# Nanobody replacements against phosphocarrier protein NPr

Target, phosphocarrier protein NPr: MTKFSLEIVNIKGLHARASAKLVEVVEGFDASAEVSKDGMSASGDSIMGLLMLAASKGSFIEVETDGPDADALAEALTALVANRFGEET

Starting nanobody, numbered sequentially along the chain: QLQLVETGGGLVKPGGSLRLSCVVSGFTVGKYLMAWVRQAPGKELEWVSSIHDIVGATYYEDSVKGRFTISTDNAKNTLYLQMSSLKPEDTAVYYCARISLLGTTVEIVHWGQGTQVTVSS

Modelled complex:
Amino acid sequence: MTKFSLEIVNIKGLHARASAKLVEVVEGFDASAEVSKDGMSASGDSIMGLLMLAASKGSFIEVETDGPDADALAEALTALVANRFGEET
Amino acid sequence: QLQLVETGGGLVKPGGSLRLSCVVSGFTVGKYLMAWVRQAPGKELEWVSSIHDIVGATYYEDSVKGRFTISTDNAKNTLYLQMSSLKPEDTAVYYCARISLLGTTVEIVHWGQGTQVTVSS
């Protein structure tokens, strides 16, 4: 189990495409993620759950990963957010 | 247990090309942030390029952008660095490395023995 915090840095934040990309990354690992913001949480395999968090640029999400690949997934999600979910802005 | 083996270095004239390979065993290359780092004689380690295959992210040091390409082949569990337009300043030992982003610092957690690249007339 690995807990960490990530700052949202892309202009659109955790919108539909970004949420879909997050789910796609999680699917690459034998691990699960729980993403939280402002007392609400969502599974890293739920696009709609992630959208409901409404995480905008400049806000922080709390992430917890669990499973055999938990540390690898934590590193991957850190890289994904830093890479603006693959968006130019 | 864990092993990273770099090959493909050599002597090349300025403007030439080389492809470095890093065969990895003990972990899946695409699941981690992988990097090429280099060290010229008497210099500190320099970050050259990195890739996270599952995330789809790549990074290049400014002096190699447009000349070097990092990639992976998951079937062979191998990391590559395609180098073109080589300059004498690229002369160094090149290391394949696995990078950890956990915690507050970026760390090299595994690396190989390196492969020598020499760019000279």
């Amino acid at each position: 189990m690995t807990k960490f915090s990530l700052e949202i840095v892309n202009i659109k934040g955790l919108h539909a495409r970004a949420s879909a990309k997050l789910v796609e990354v999680v699917e690459g690992f034998d691990a699960s993620a729980e993403v939280s913001k402002d007392g609400m949480s969502a599974s890293g395999d739920s696009i709609m759950g992630l959208l409901m968090l409404a995480a905008s640029k400049g806000s922080f999400i709390e992430v917890e990963t669990d499973g055999p690949d938990a540390d690898a997934l934590a590193e991957a999600l850190t890289a994904l957010v830093a890479n603006r979910f693959g968006e130019e802005t | 247990q864990l092993q990273l083996v770099e090959t493909g270095g050599g002597l090349v004239k300025p403007g030439g090309s080389l492809r470095l390979s890093c065969v990895v065993s003990g972990f899946t290359v695409g699941k981690y942030l992988m990097a090429w780092v280099r060290q010229a004689p008497g210099k500190e380690l320099e970050w050259v390029s990195s890739i996270h295959d599952i995330v789809g992210a790549t990074y290049y040091e400014d002096s190699v952008k447009g000349r070097f390409t990092i990639s992976t082949d998951n079937a062979k569990n191998t990391l590559y660095l395609q180098m073109s337009s080589l300059k004498p300043e690229d002369t160094a030992v090149y290391y394949c490395a696995r990078i950890s982003l956990l915690g507050t610092t970026v760390e090299i957690v595994h690396w190989g023995q390196g492969t020598q690249v020499t760019v000279s007339s």

All structures and changes in binding described here are computed predictions, not measurements.

## 1. I54M + I99N

In the starting nanobody, the first baseline, CDR2 residue Ile54 rests against target Val25, Gly28 and Phe29, while Ile99 in CDR3 grazes target Glu75. Predicted affinity decreases. Met54 loses Val25, Asn99 remains peripheral, and binder Leu102 leaves target Asp71. Flexible methionine may fit less snugly, although either replacement could be responsible.

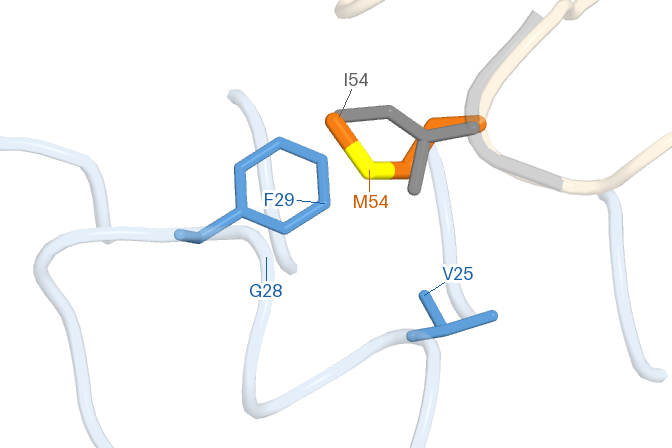
I54M beside target Val25, Gly28 and Phe29, with the old side chain gray, the new one orange and target residues blue. Dashes in these pictures mark polar contacts in a single prediction; only those that persist from model to model count as bonds in the text.

## 2. H52M + I54L

CDR2 residue His52 lies on target Ala76, and Ile54 covers the target's Phe29 patch. The pair is predicted to impair binding severely. No reliable binding pose emerges, so contacts cannot explain the loss.

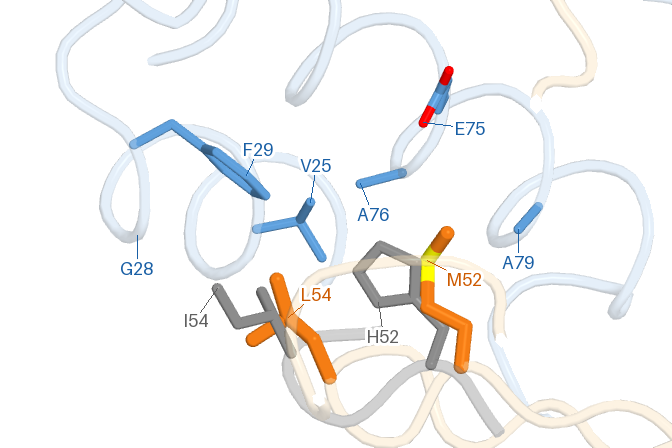
I54L and H52M with target Val25, Gly28, Phe29, Glu75, Ala76 and Ala79.

## 3. H52A + G56P + I99S

Binder His52 contacts target Ala76, while Gly56 and Ile99 only brush target Asn83 and Glu75, respectively. This mutant ranks far lower, and its placement is uncertain. Removing the histidine ring may leave a gap, and proline may distort CDR2, but neither is tested alone.

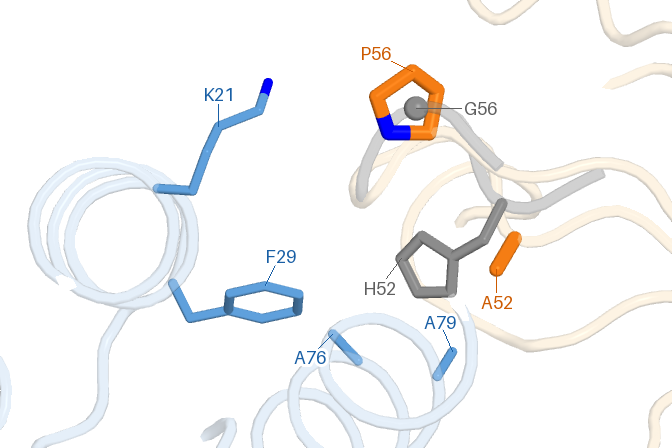
H52A and G56P with target Lys21, Phe29, Ala76 and Ala79.

## 4. Y32W + L101Y

Tyr32 in CDR1 sits on target Ala72, and Leu101 in CDR3 on target Ala79. The replacements are predicted to be tolerated, with no clear gain, so the baseline stays. Trp32 spreads over target Asp71, Ala72 and Glu75, while Tyr101 trades Ala79 for a backbone hydrogen bond to Glu75. Gains and losses may cancel.

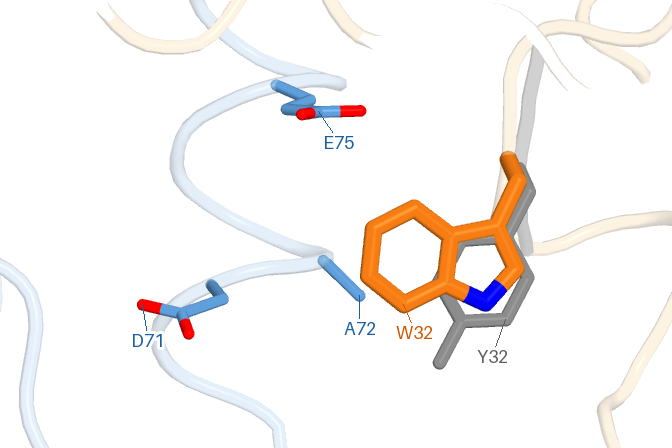
Y32W with target Asp71, Ala72 and Glu75.

## 5. Y32V + V55I + Y59L

Binder Tyr32 touches target Ala72. In CDR2, Val55 nestles among target Ala76, Ala79 and Leu80, and Tyr59 skims target Ala79 and Asn83. The combination is expected to hurt badly. It yields no dependable pose; losing two aromatic rings or crowding the valine's site could be the cause.

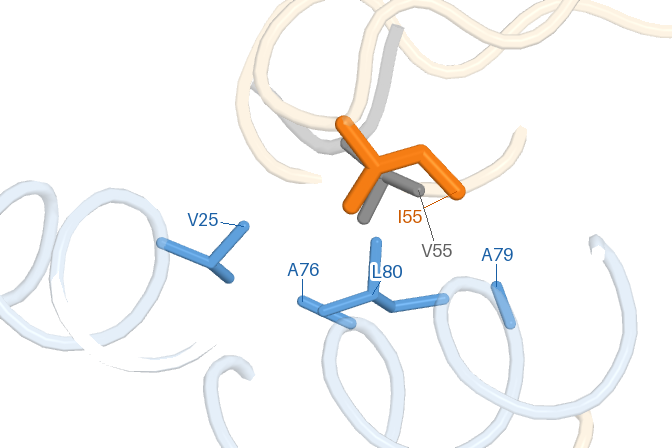
V55I with target Val25, Ala76, Ala79 and Leu80.

## 6. L101N + V106S

In CDR3, Leu101 contacts target Ala79, and Val106 has no lasting target contact. Predicted affinity increases, and this mutant becomes the baseline. Asn101 lies against target Glu75 and hydrogen-bonds to its backbone, which may anchor the loop. Ser106 stays off the interface, though an indirect contribution is possible.

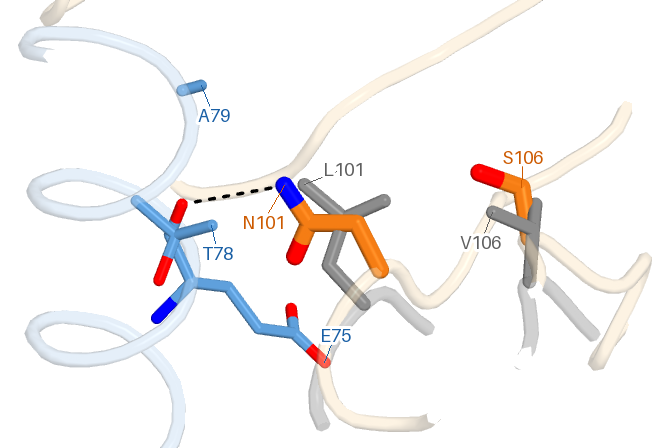
L101N and V106S with target Glu75, Thr78 and Ala79.

## 7. I54L + N101I

Binder Ile54 spans target Val25, Gly28 and Phe29, and Asn101 bonds to the backbone of target Glu75. The mutant ranks lower. Leu54 keeps only Phe29, and Ile101 meets target Glu75 and Thr78 without the asparagine's hydrogen bond. Binder Lys31 gains a bond to the backbone of target Gly28 but loses its salt bridge to target Asp69, and binder Val55 loses a backbone bond to target Lys21. The lost polar contacts may explain the decline.

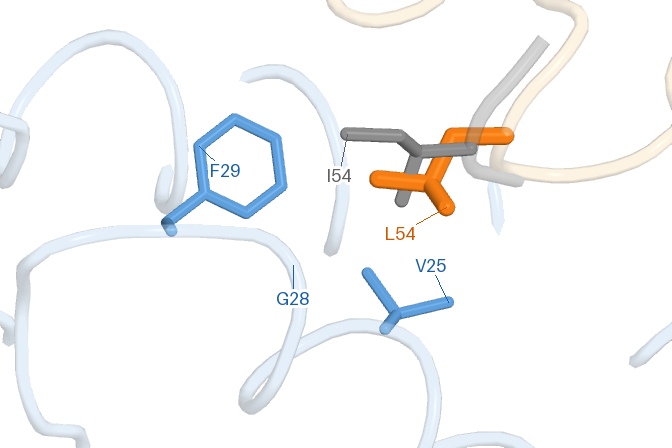
I54L with target Val25, Gly28 and Phe29.

## 8. I54L + N101I + T105S

Binder Ile54 and Asn101 again start on the target's Phe29 patch and Glu75, while Thr105 in CDR3 has no stable target partner. Predicted affinity decreases sharply. Contacts resemble those of mutant 7, including the broken salt bridge, although Leu54 and Ile101 add backbone hydrogen bonds. The comparison suggests that T105S adds a cost, which the contacts do not explain.

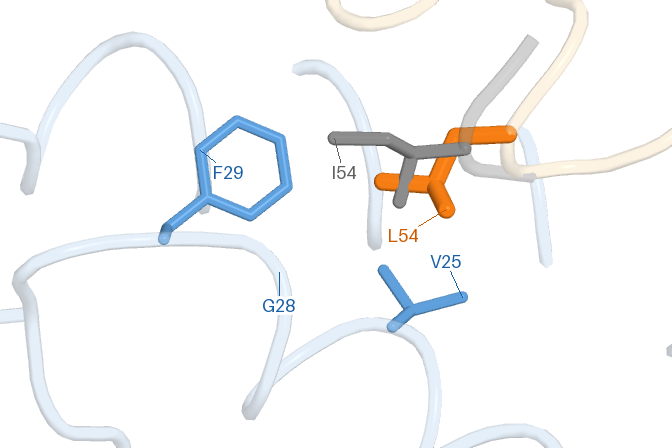
I54L beside target Val25, Gly28 and Phe29.

## 9. I54L + S100R + N101I

CDR3 residues Ser100 and Asn101 both hydrogen-bond to target Glu75, and binder Ile54 covers the target's Phe29 patch. The set is predicted to be advantageous and is carried forward.

Leu54 retains the whole patch, Arg100 lies along Glu75, and Ile101 meets target Glu75 and Thr78. Binder Arg98 gains a salt bridge to Glu75, Val55 reaches target Val25, and Leu102 shifts from Glu75 to target Thr2. Only S100R separates this mutant from mutant 7, so it earns the credit in this background. A long, positive side chain probably suits this acidic stretch of helix.

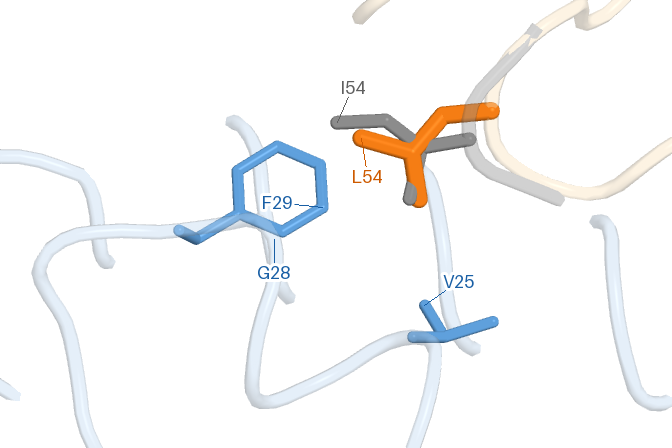
I54L against target Val25, Gly28 and Phe29.

## 10. L54I + R100S + T105I

Binder Leu54 covers the target's Phe29 patch, Arg100 leans on target Glu75, and Thr105 makes no persistent contact. These replacements are predicted to be very damaging. Ile54 holds the same patch and Ser100 hydrogen-bonds to Glu75, but the contacts just gained by binder Arg98, Val55 and Leu102 disappear. This fits an organizing role for Arg100, though T105I may also contribute.

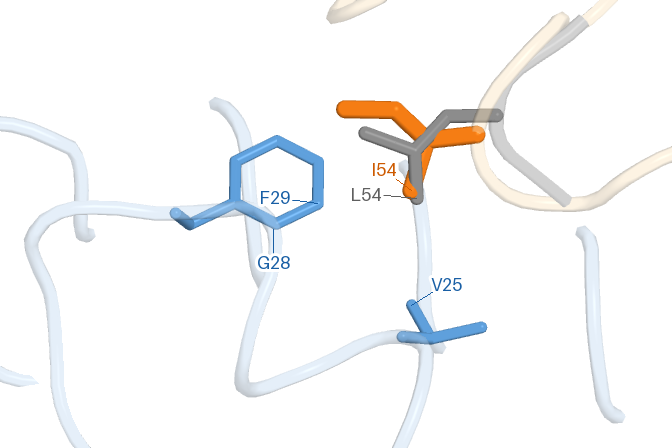
L54I with target Val25, Gly28 and Phe29.

## 11. T58I + R98Y

Thr58 in CDR2 has no regular target contact, whereas Arg98 in CDR3 forms a salt bridge with target Glu75. The pair is predicted to improve binding and joins the baseline. Tyr98 both hydrogen-bonds to Glu75 and presses against it, which may outweigh the lost charge pair. Binder Leu54 gives up target Val25 and Gly28. Ile58 stays off the target, but its effect cannot be separated from the tyrosine's.

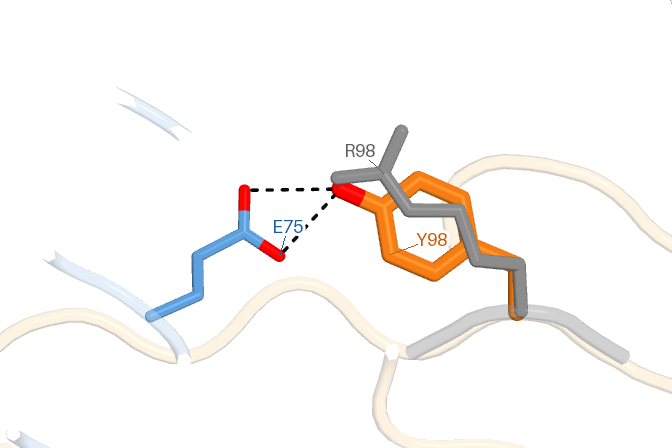
R98Y with target Glu75.

## 12. Y32K + I101L

Binder Tyr32 rests on target Ala72, and Ile101 now sits on target Thr78 and Ala79. The changes are expected to hurt. Lys32 only grazes target Ala72 and Glu75, Leu101 loses Ala79, and binder Val55 slips off target Val25. Looser packing is a plausible reason, and the added positive charge does not appear to compensate.

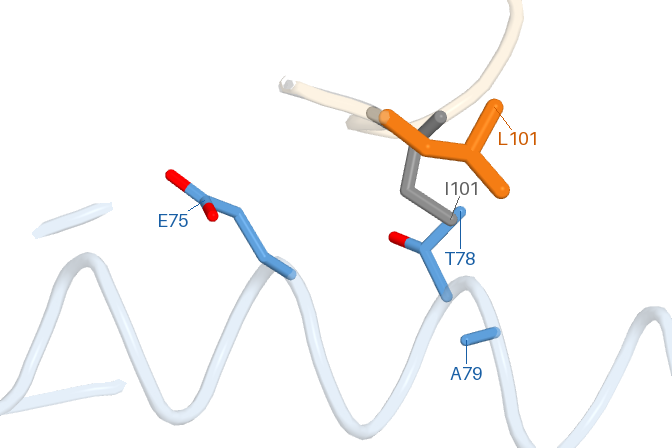
I101L with target Glu75, Thr78 and Ala79.

## 13. V55Y + Y59H

Binder Val55 fits among target Val25, Ala76, Ala79 and Leu80, and Tyr59 hydrogen-bonds to target Asn83. The mutant ranks far below the baseline and has no trustworthy pose. Tyrosine is probably too bulky for the valine's site, and the shorter histidine may not reach Asn83.

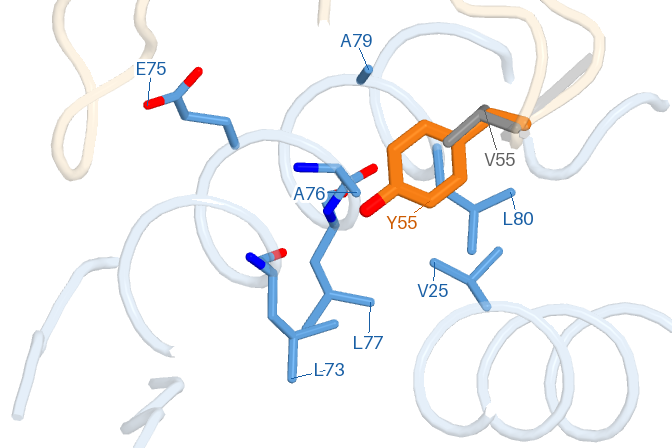
V55Y laid onto the baseline pose, with target residues including Val25, Ala76, Ala79 and Leu80.

## 14. L102F + G103V

In CDR3, Leu102 contacts target Thr2, Phe4 and Ala74, where a strand meets a helix, and the Gly103 backbone hydrogen-bonds to target Thr78. A large decrease in predicted affinity follows. The complex cannot be modelled reliably; phenylalanine might crowd the site, or valine might prevent a backbone shape that glycine allows.

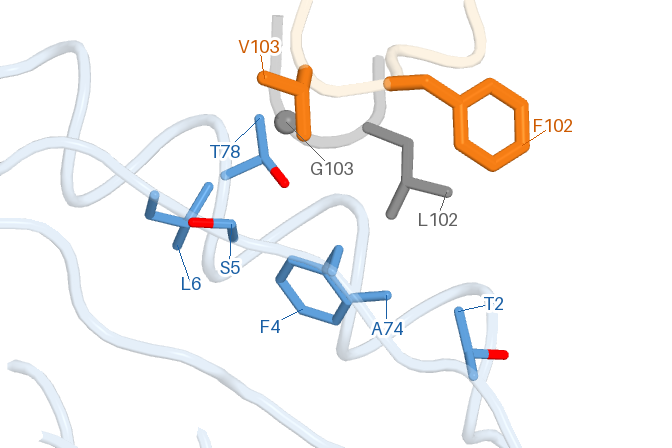
L102F and G103V with target residues including Thr2, Phe4, Ala74 and Thr78.

## 15. L54M + V55E + L102F

Binder Leu54 touches target Phe29, Val55 occupies the nonpolar site by target Leu80, and Leu102 lies against target Thr2, Phe4 and Ala74. Together the replacements are predicted to impair binding greatly. No convincing pose results. Burying glutamate among hydrophobic residues is a likely cost, but Met54 and Phe102 also appear in other lower-ranking mutants.

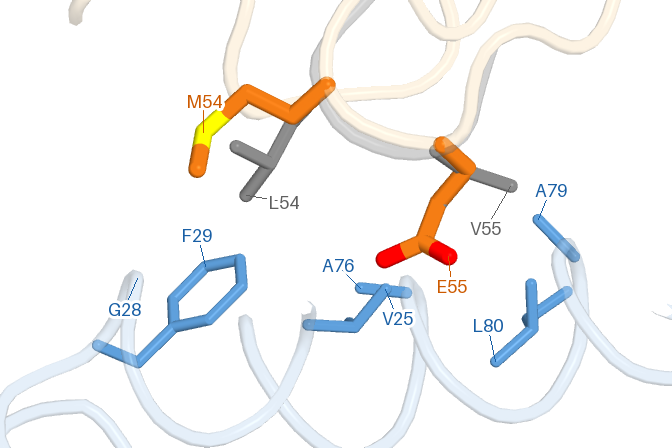
V55E and L54M laid onto the baseline pose, with target Val25, Gly28, Phe29, Ala76, Ala79 and Leu80.

## 16. A57G + I101A

Ala57 in CDR2 meets target Asn83, and binder Ile101 covers target Thr78 and Ala79. Shortening both is expected to hurt considerably. Gly57 hardly reaches Asn83, and Ala101 only skims target Glu75 and Thr78, suggesting that too little side chain remains to cover the helix.

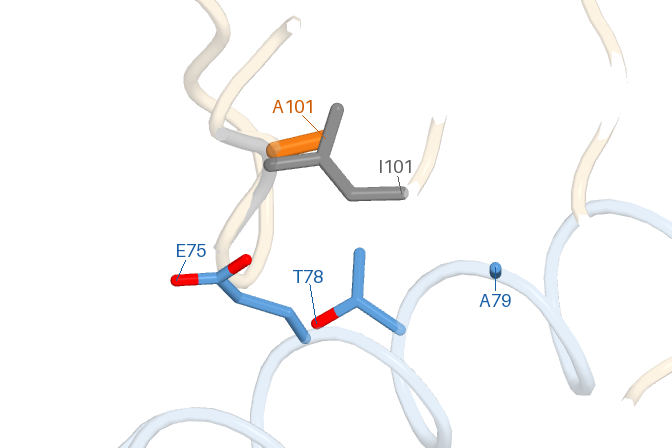
I101A with target Glu75, Thr78 and Ala79.

## What NPr wants from a binder

The best design is mutant 11, which carries I54L + T58I + R98Y + S100R + L101I + V106S and ranks far higher than the start.

Final sequence: QLQLVETGGGLVKPGGSLRLSCVVSGFTVGKYLMAWVRQAPGKELEWVSSIHDLVGAIYYEDSVKGRFTISTDNAKNTLYLQMSSLKPEDTAVYYCAYIRILGTTSEIVHWGQGTQVTVSS

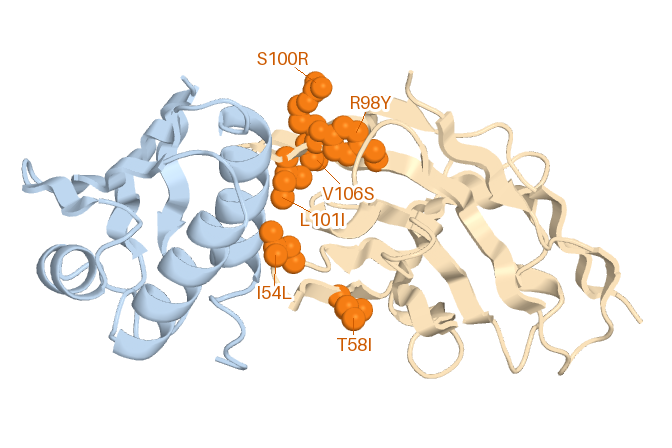
The final complex, with the target pale blue, the binder pale orange and side chains that differ from the start as orange spheres.

The predictions favor a binder that covers the target helix from Ala72 to Asn83 with closely fitting nonpolar groups and supplies partners for target Glu75. In CDR3, those partners are hydrogen-bonding Tyr98 and positive Arg100, which forms a salt bridge in the final model and has the clearest individual support. Aliphatic Ile101 covers target Thr78 and Ala79, Leu102 reaches the strand at target Phe4, and Gly103 offers its backbone to Thr78.

In CDR2, the favored arrangement has compact Val55 in the nonpolar site, the His52 ring on target Ala76 and Ala79, aliphatic Leu54 on target Phe29, and small Ala57 and hydrogen-bonding Tyr59 at target Asn83. CDR1 adds Lys31 at target Gly28 and Phe29, and an aromatic ring at position 32 over target Ala72.

The predictions argue against bulk or charge at binder position 55, removing the rings at 32 and 52, enlarging 102 and 103, trimming 57 and 101, and replacing Thr105. Most of these warnings come from combined replacements, so they are less certain for any single position.